# Nanobody mutations at the interface with a Phreatobacter DUF6894 protein

Target, a DUF6894 domain-containing protein from Phreatobacter: MASYLFDLDEDGSSLPAEQSLDFPTSQAACSEAVRALSEMMAETLLSNGHSRYLCITVRNGVGAAIFRASLKYDAQTLCSGTRPEPE

Starting binder, a nanobody (VHH): QVQLQESGGGLVQAGGSLRLSCAASGGTISDYSVAWFRQAPGKAREFAAGITRDDRTIDYEDSVKGRFTISRDNAKNTMYLQMNSLKPEDTAVYYCAAMRAGSIVMLKTENRYSYWGKGTQVTVSS

Co-folded model of the target and the binder:
Amino acid sequence: MASYLFDLDEDGSSLPAEQSLDFPTSQAACSEAVRALSEMMAETLLSNGHSRYLCITVRNGVGAAIFRASLKYDAQTLCSGTRPEPE
Amino acid sequence: QVQLQESGGGLVQAGGSLRLSCAASGGTISDYSVAWFRQAPGKAREFAAGITRDDRTIDYEDSVKGRFTISRDNAKNTMYLQMNSLKPEDTAVYYCAAMRAGSIVMLKTENRYSYWGKGTQVTVSS
Repeated sequence: MASYLFDLDEDGSSLPAEQSLDFPTSQAACSEAVRALSEMMAETLLSNGHSRYLCITVRNGVGAAIFRASLKYDAQTLCSGTRPEPE
Repeated sequence: QVQLQESGGGLVQAGGSLRLSCAASGGTISDYSVAWFRQAPGKAREFAAGITRDDRTIDYEDSVKGRFTISRDNAKNTMYLQMNSLKPEDTAVYYCAAMRAGSIVMLKTENRYSYWGKGTQVTVSS
């Protein structure tokens, strides 16, 4: 078992790890980061309008970053109800 | 949607023990990651102990490790917190909470929890 830190970034808002989590290997910690990232994105997609950026950085017990994963969602309305002048 | 109700709080002398219960209704407690948070007077609410939805990952705040034990009884639809070797700094309102997320990365993150009990007071006298 070793300790790992998980730093979150949601749309540019940094959420540094509050406490460490123990995993038997770094691969297990990194896999958990990916699972968490997918759960966070799924939770927010239908409640968010146009874009989401989520990033998780995994740091080991001495604080060194060993893994980073991110998801980016961008949506754009192409039939513009937001443009005031018709073409 | 699940509703949560704590019980078992009270006044106890330092070194004593209490067992808190969190009864769930309107939902099945094993479908959620569940946790105990506590709020000491004048302080922010903080994570104490939690157990993930897929069940077999349990985590504790460092200050309670070895003294507190979280458990879940699916037959009674209830989560428990056994608190041993209590100290005055354990004095707080204890809240049970639930979230649908299963990842341990989110287990300690208060704002991921959608369902909360009203809290039960634990007071540890010296």

The target site combined a helical face (E32, A33, R35, A36, E39, M40, E43), strand residues (F6, L8, E10, L15, L21, F23, I56) and a loop (A17, E18, Q19). Numbering is sequential along each chain rather than by an antibody scheme, and all mutations are in the binder. Every structure and binding effect reported here was computed, not measured.

The starting binder engaged mainly through CDR3 residues 103 to 106, which lay against the target helix and neighboring aromatic residues. Binder K108 rested on target Q19 and L21, while binder R53 and R112 formed salt bridges with target E39 and E10, respectively. Each trial was made from, and compared with, the working design, meaning the best one so far.

## Trial 1: R53K/S103Y/I104Q

The predicted outcome for R53K/S103Y/I104Q was a loss of binding. Originally, R53 in CDR2 paired with target E39, S103 hydrogen-bonded to target E32 and E39, and I104 lay against target F23 and E32. The variant could not be placed reliably on the target. Added bulk at 103 or lost hydrophobicity at 104 may have contributed, but the three mutations could not be separated.

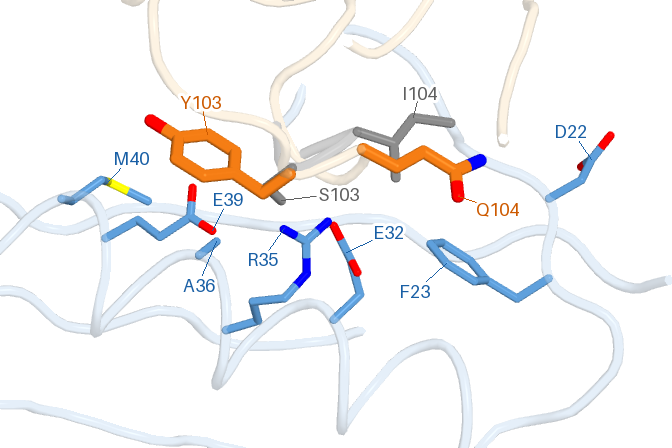
S103Y and I104Q near target F23, E32, A36 and E39, with old side chains gray, new ones orange and target residues blue. The close-ups each come from a single predicted structure, whose polar contacts are dashed; some don't hold up in repeat predictions, and the text doesn't count them.

## Trial 2: I104W

For I104W, predicted binding was lower. Isoleucine had fitted against target F23 and E32, with its backbone hydrogen-bonded to E32, whereas tryptophan left the binding mode uncertain. The indole was possibly too large for this space.

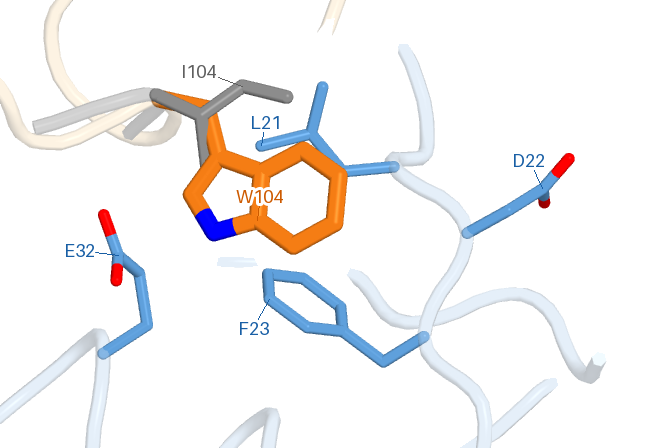
I104W beside target L21, F23 and E32.

## Trial 3: S103T

The S103T variant was expected to bind on par with the working design and was not adopted. Threonine kept the hydrogen bond to target E32, the contact with target A36 and the backbone hydrogen bond to target E39. Its hydroxyl apparently served as serine's had, and the extra methyl group was tolerated.

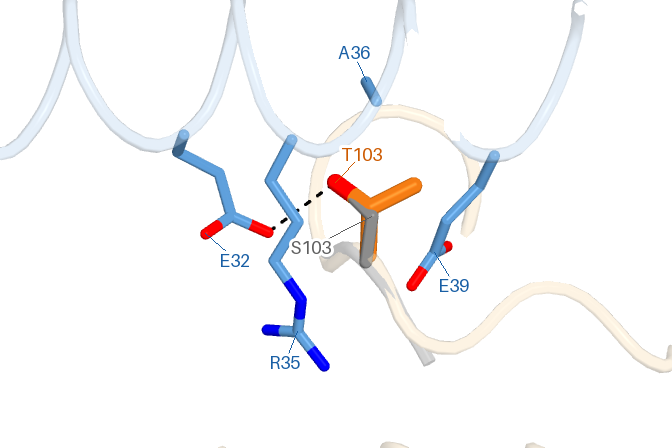
S103T beside target E32, A36 and E39.

## Trial 4: K108Y

Modelled binding under K108Y was improved, and the variant became the working design. Both residues at this CDR3 position lay against target Q19 and L21, but a ring plausibly covered them better than a flexible, charged chain. The gain came although binder I104 lost contact with target F23, and binder V105 with target E32.

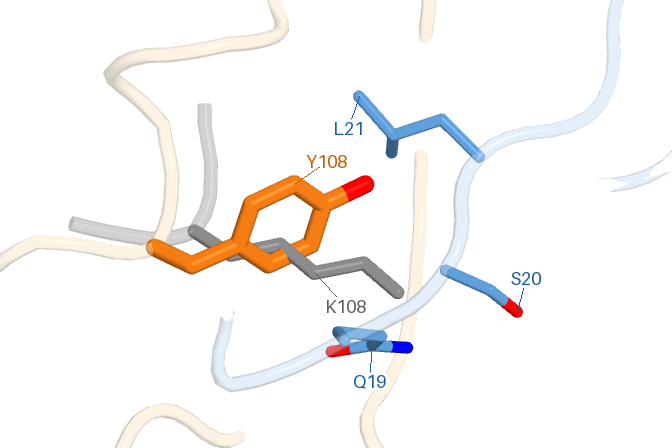
K108Y beside target Q19, S20 and L21.

## Trial 5: S114A

The computed outcome for S114A was essentially unchanged binding, so serine stayed. S114, late in CDR3, had only grazed target E43, and alanine made no lasting contact. The hydroxyl seemed to contribute little.

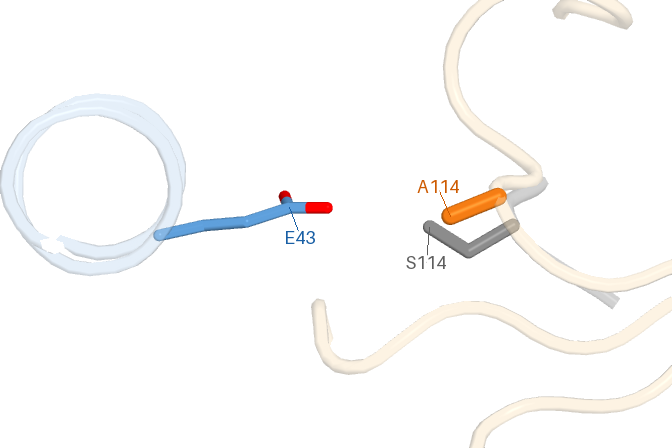
S114A near target E43.

## Trial 6: Y108W

For Y108W, predicted binding was steady, and tyrosine was retained. Tryptophan kept the contact with target Q19 but not with L21. Either aromatic residue appeared acceptable, with no advantage from the larger ring.

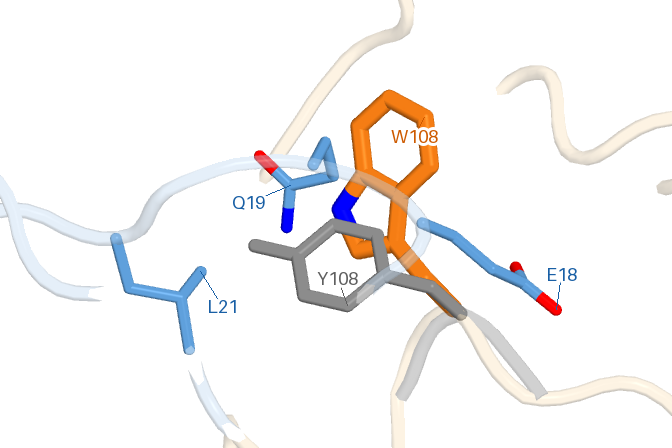
Y108W beside target E18, Q19 and L21.

## Trial 7: G102K

The G102K variant was expected to bind more weakly than the working design. The backbone hydrogen bond from this CDR3 position to target E39 survived, but lysine formed no salt bridge of its own, and binder R53 lost its bridge to E39. A long, positive side chain may have been hard to accommodate here, despite the nearby acid.

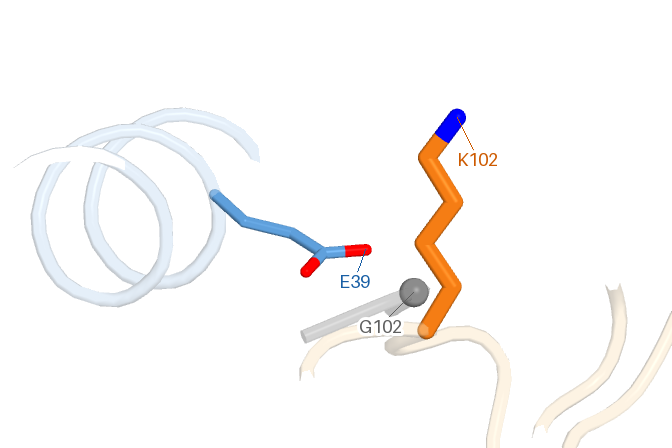
G102K beside target E39.

## Trial 8: S114G

Modelled binding under S114G was preserved, and the working design stood. Like alanine, glycine gave up the marginal contact with target E43, further suggesting that this side chain mattered little.

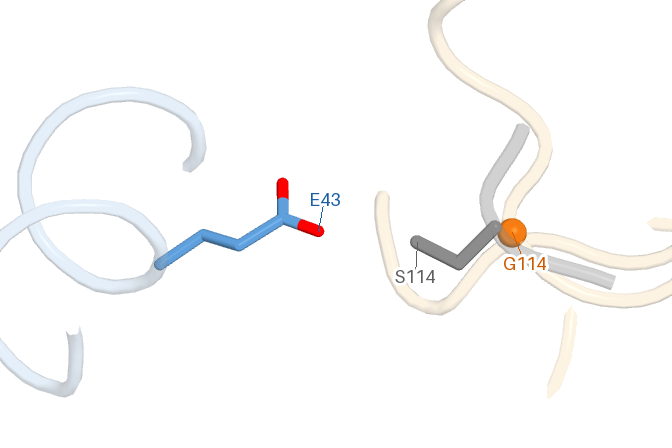
S114G near target E43.

## Trial 9: M106L

The predicted outcome for M106L was a gain in binding, and leucine was carried forward. Both side chains sat against target A36 and M40, while binder S103 lost its backbone hydrogen bond to target E39. The contacts alone did not explain the gain, though the branched, less flexible leucine may have fitted this nonpolar patch more snugly.

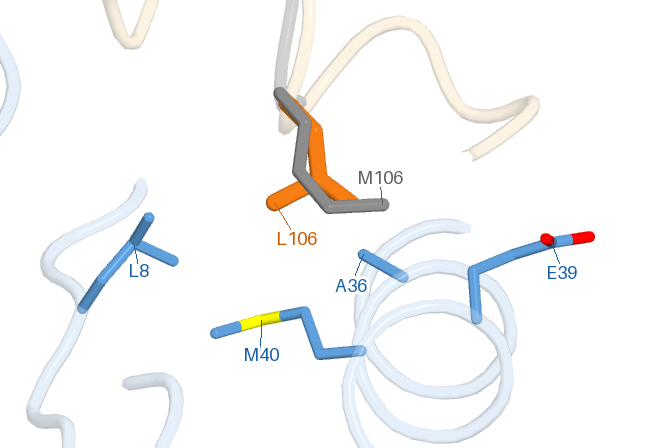
M106L among target L8, A36, E39 and M40.

## Trial 10: T57Y

For T57Y, computed binding was about level, and threonine was kept. This CDR2 residue had made no sustained target contact, and tyrosine only brushed target F23 and E32. The ring apparently buried too little surface to matter.

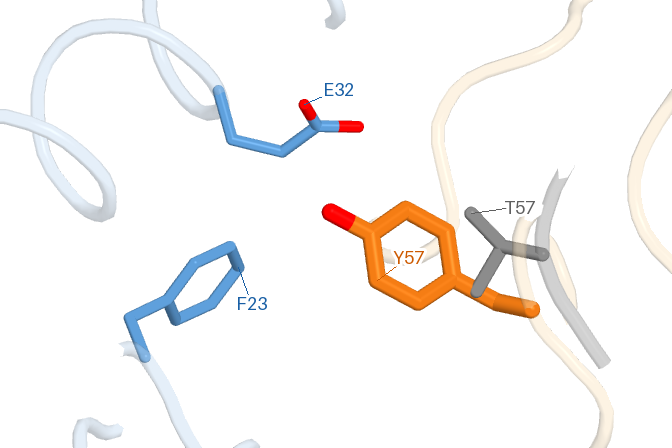
T57Y near target F23 and E32.

## Trial 11: G102A

The G102A variant was expected to match the working design in binding and was not adopted. Alanine kept the backbone hydrogen bond to target E39, and binder S103 regained its own. Binder R53 again lost its salt bridge to E39, so that loss alone probably did not explain the G102K result. A methyl group seemed to fit where lysine did not.

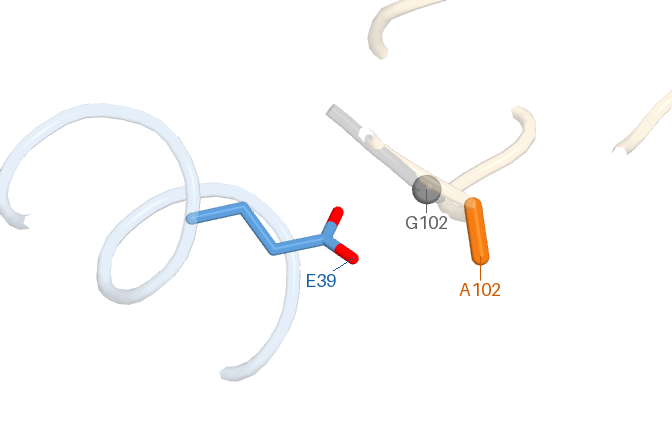
G102A beside target E39.

## Trial 12: S103R

Modelled binding under S103R was impaired. Arginine replaced the hydrogen bond to target E32 with a salt bridge and spread across target R35, A36 and E39, but brought its positive charge close to R35. Binder V105 gained a backbone hydrogen bond to E32 and lost contact with A36, while binder R56 no longer lay near R35. Repulsion and crowding at 103 probably outweighed the added interactions.

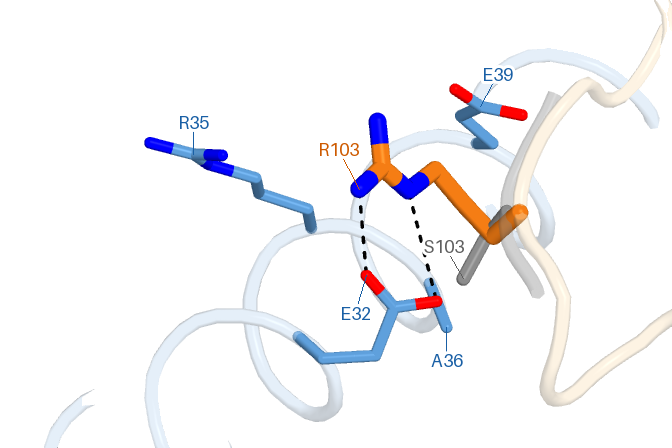
S103R among target E32, R35, A36 and E39.

## Trial 13: V105G

The predicted outcome for V105G was a large loss of binding. Valine had nestled against target F6, E32 and A36, and without it no dependable complex was obtained. Glycine likely removed a central hydrophobic anchor and may also have loosened CDR3.

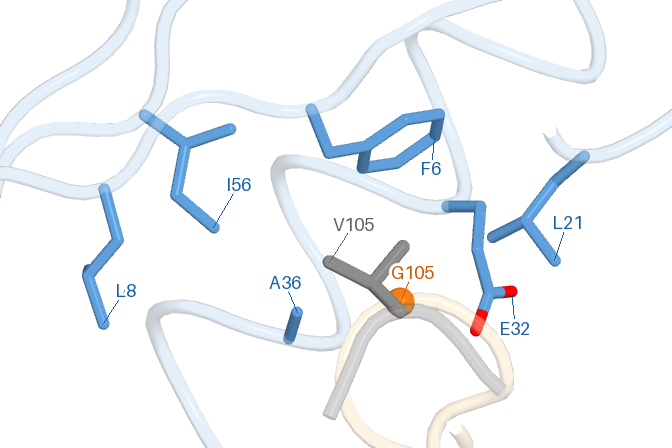
V105G among target F6, L8, L21, E32, A36 and I56.

## Trial 14: R56W

For R56W, predicted binding was higher, and the variant became the working design. R56 in CDR2 had placed a positive charge near target R35, whereas tryptophan made no lasting target contact. Binder D54 gained a salt bridge with R35 and binder S103 recovered its backbone hydrogen bond to target E39, although binder R53 now approached R35. The benefit thus appeared indirect, perhaps arising from a repositioned CDR2.

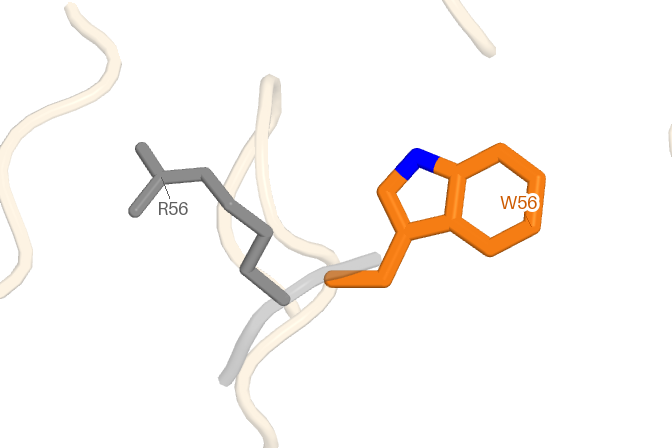
R56W, with the old binder laid onto the new pose and no target residue close enough to be drawn.

## Trial 15: T57Y/D59V/A101F

The T57Y/D59V/A101F variant was expected to bind far more weakly than the working design. In CDR2, position 57 remained off the target, and V59 only skimmed target Q19 and L21, as aspartate had. In CDR3, F101 extended alanine's contact with target E39 to M40 and E43, while binder R112 lost a salt bridge to E43. These changes did not readily explain so large a loss, and no single mutation could be blamed.

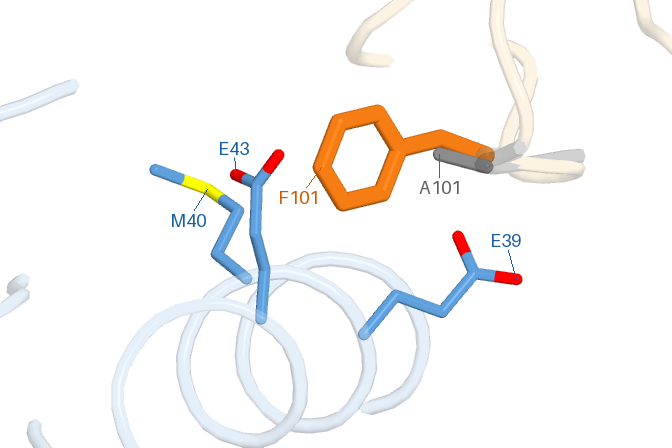
A101F beside target E39, M40 and E43.

## Trial 16: R53E/G102E/S103G

Modelled binding under R53E/G102E/S103G was severely impaired. E53 lost arginine's salt bridge to target E39, along with its unfavorable approach to target R35. E102 paired with R35 but placed a negative charge beside E39. G103 kept the backbone hydrogen bond to E39 while losing serine's contacts with target E32 and A36, though binder V105 gained contact with E32. Together, the mutations probably matched this largely acidic helix poorly.

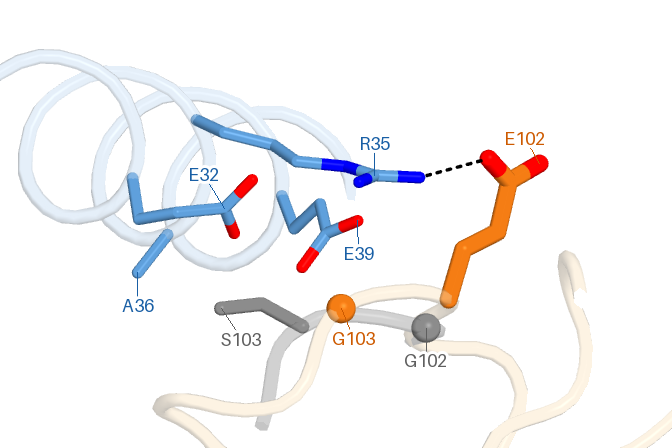
S103G and G102E beside target E32, R35, A36 and E39.

## Trial 17: D59V/A101F/R112K

The computed outcome for D59V/A101F/R112K was a gain in binding, and all three mutations were carried forward. V59 settled against target L21, which aspartate had only grazed, and F101 covered target E39, M40 and E43. K112 kept arginine's salt bridge to target E10 but relinquished M40 and E43. Binder I104 and V105 made contact with target F23 and E32, respectively, while binder D54 came near the like-charged E39.

This variant differed from that of trial 15 only in having T57 and K112. Lysine may have left room for F101 over M40 and E43, or Y57 may have been harmful beside W56. The trials did not distinguish these possibilities.

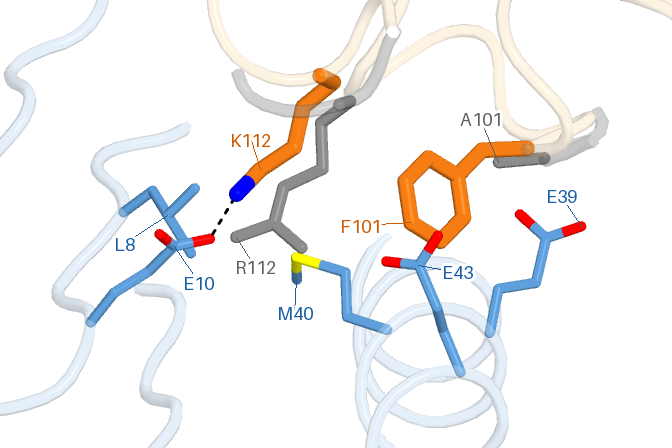
R112K and A101F near target E10, E39, M40 and E43.

## Trial 18: W56K

For W56K, predicted binding was steady, so tryptophan remained. Neither residue held a target contact. Binder D54 lost both its salt bridge to target R35 and its unfavorable proximity to target E39, changes that may have offset each other. The earlier R56W gain therefore seemed to reflect leaving arginine behind, rather than a need for an aromatic or uncharged residue.

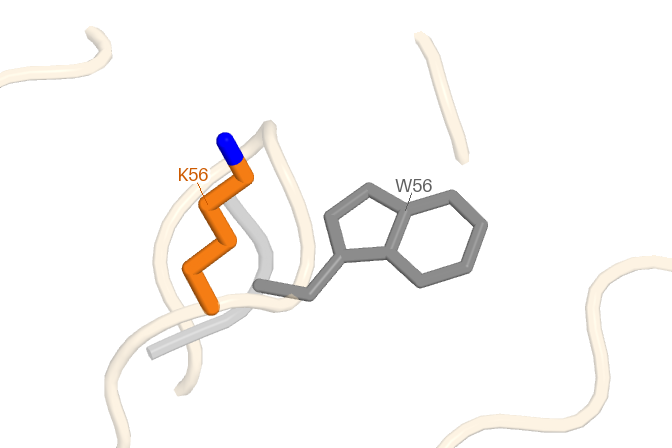
W56K, with no target residue close enough to be drawn.

## Trial 19: Y108K

The Y108K variant was expected to bind more weakly than the working design, and tyrosine stayed. Both residues lay against target Q19 and L21, but tyrosine hydrogen-bonded to the Q19 backbone and lysine to that of target S20. This reversal agreed with trial 4, supporting a preference for an aromatic ring.

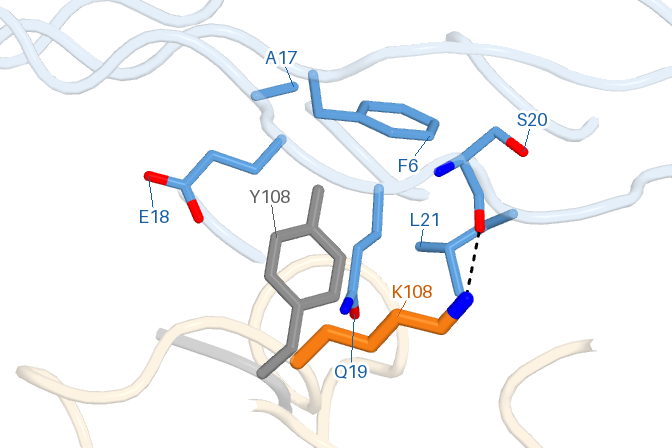
Y108K beside target Q19, S20 and L21.

## The resulting design and what the target favored

The best design came from trial 17 and carried R56W/D59V/A101F/M106L/K108Y/R112K. It was predicted to bind far better than the starting nanobody, with a confidently modelled interface.

Final sequence: QVQLQESGGGLVQAGGSLRLSCAASGGTISDYSVAWFRQAPGKAREFAAGITRDDWTIVYEDSVKGRFTISRDNAKNTMYLQMNSLKPEDTAVYYCAAMRFGSIVLLYTENKYSYWGKGTQVTVSS

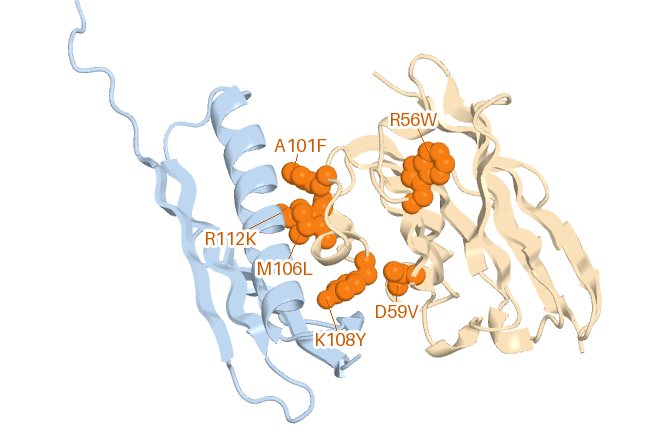
The whole final complex, with the target pale blue, the binder pale orange and side chains that differ from the start as orange spheres.

The predictions favored an interface carried by CDR3, with compact aliphatic residues at its center: I104 against target L21, F23 and E32, V105 against target F6, E32 and A36, and L106 against target A36 and M40. They also favored glycine or alanine at binder position 102, serine or threonine at 103 to hydrogen-bond with target E32, and an aromatic residue at 108 beside target Q19 and L21.

Around this core, binder V59, F101 and K112 were favored as a set, with T57 retained. Binder R53, D54 and K112 formed salt bridges with target E39, R35 and E10, although none of these bridges was shown to be essential. Position 114 tolerated each small residue tried.

The predictions argued against long, positive side chains at 102 or 103, tryptophan at 104, glycine at 105, lysine at 108 and arginine at 56. Because target R35 lay between E32 and E39, a binder charge attracted to one of these residues risked repulsion from another, and close-fitting uncharged side chains appeared the safer choice along this helix.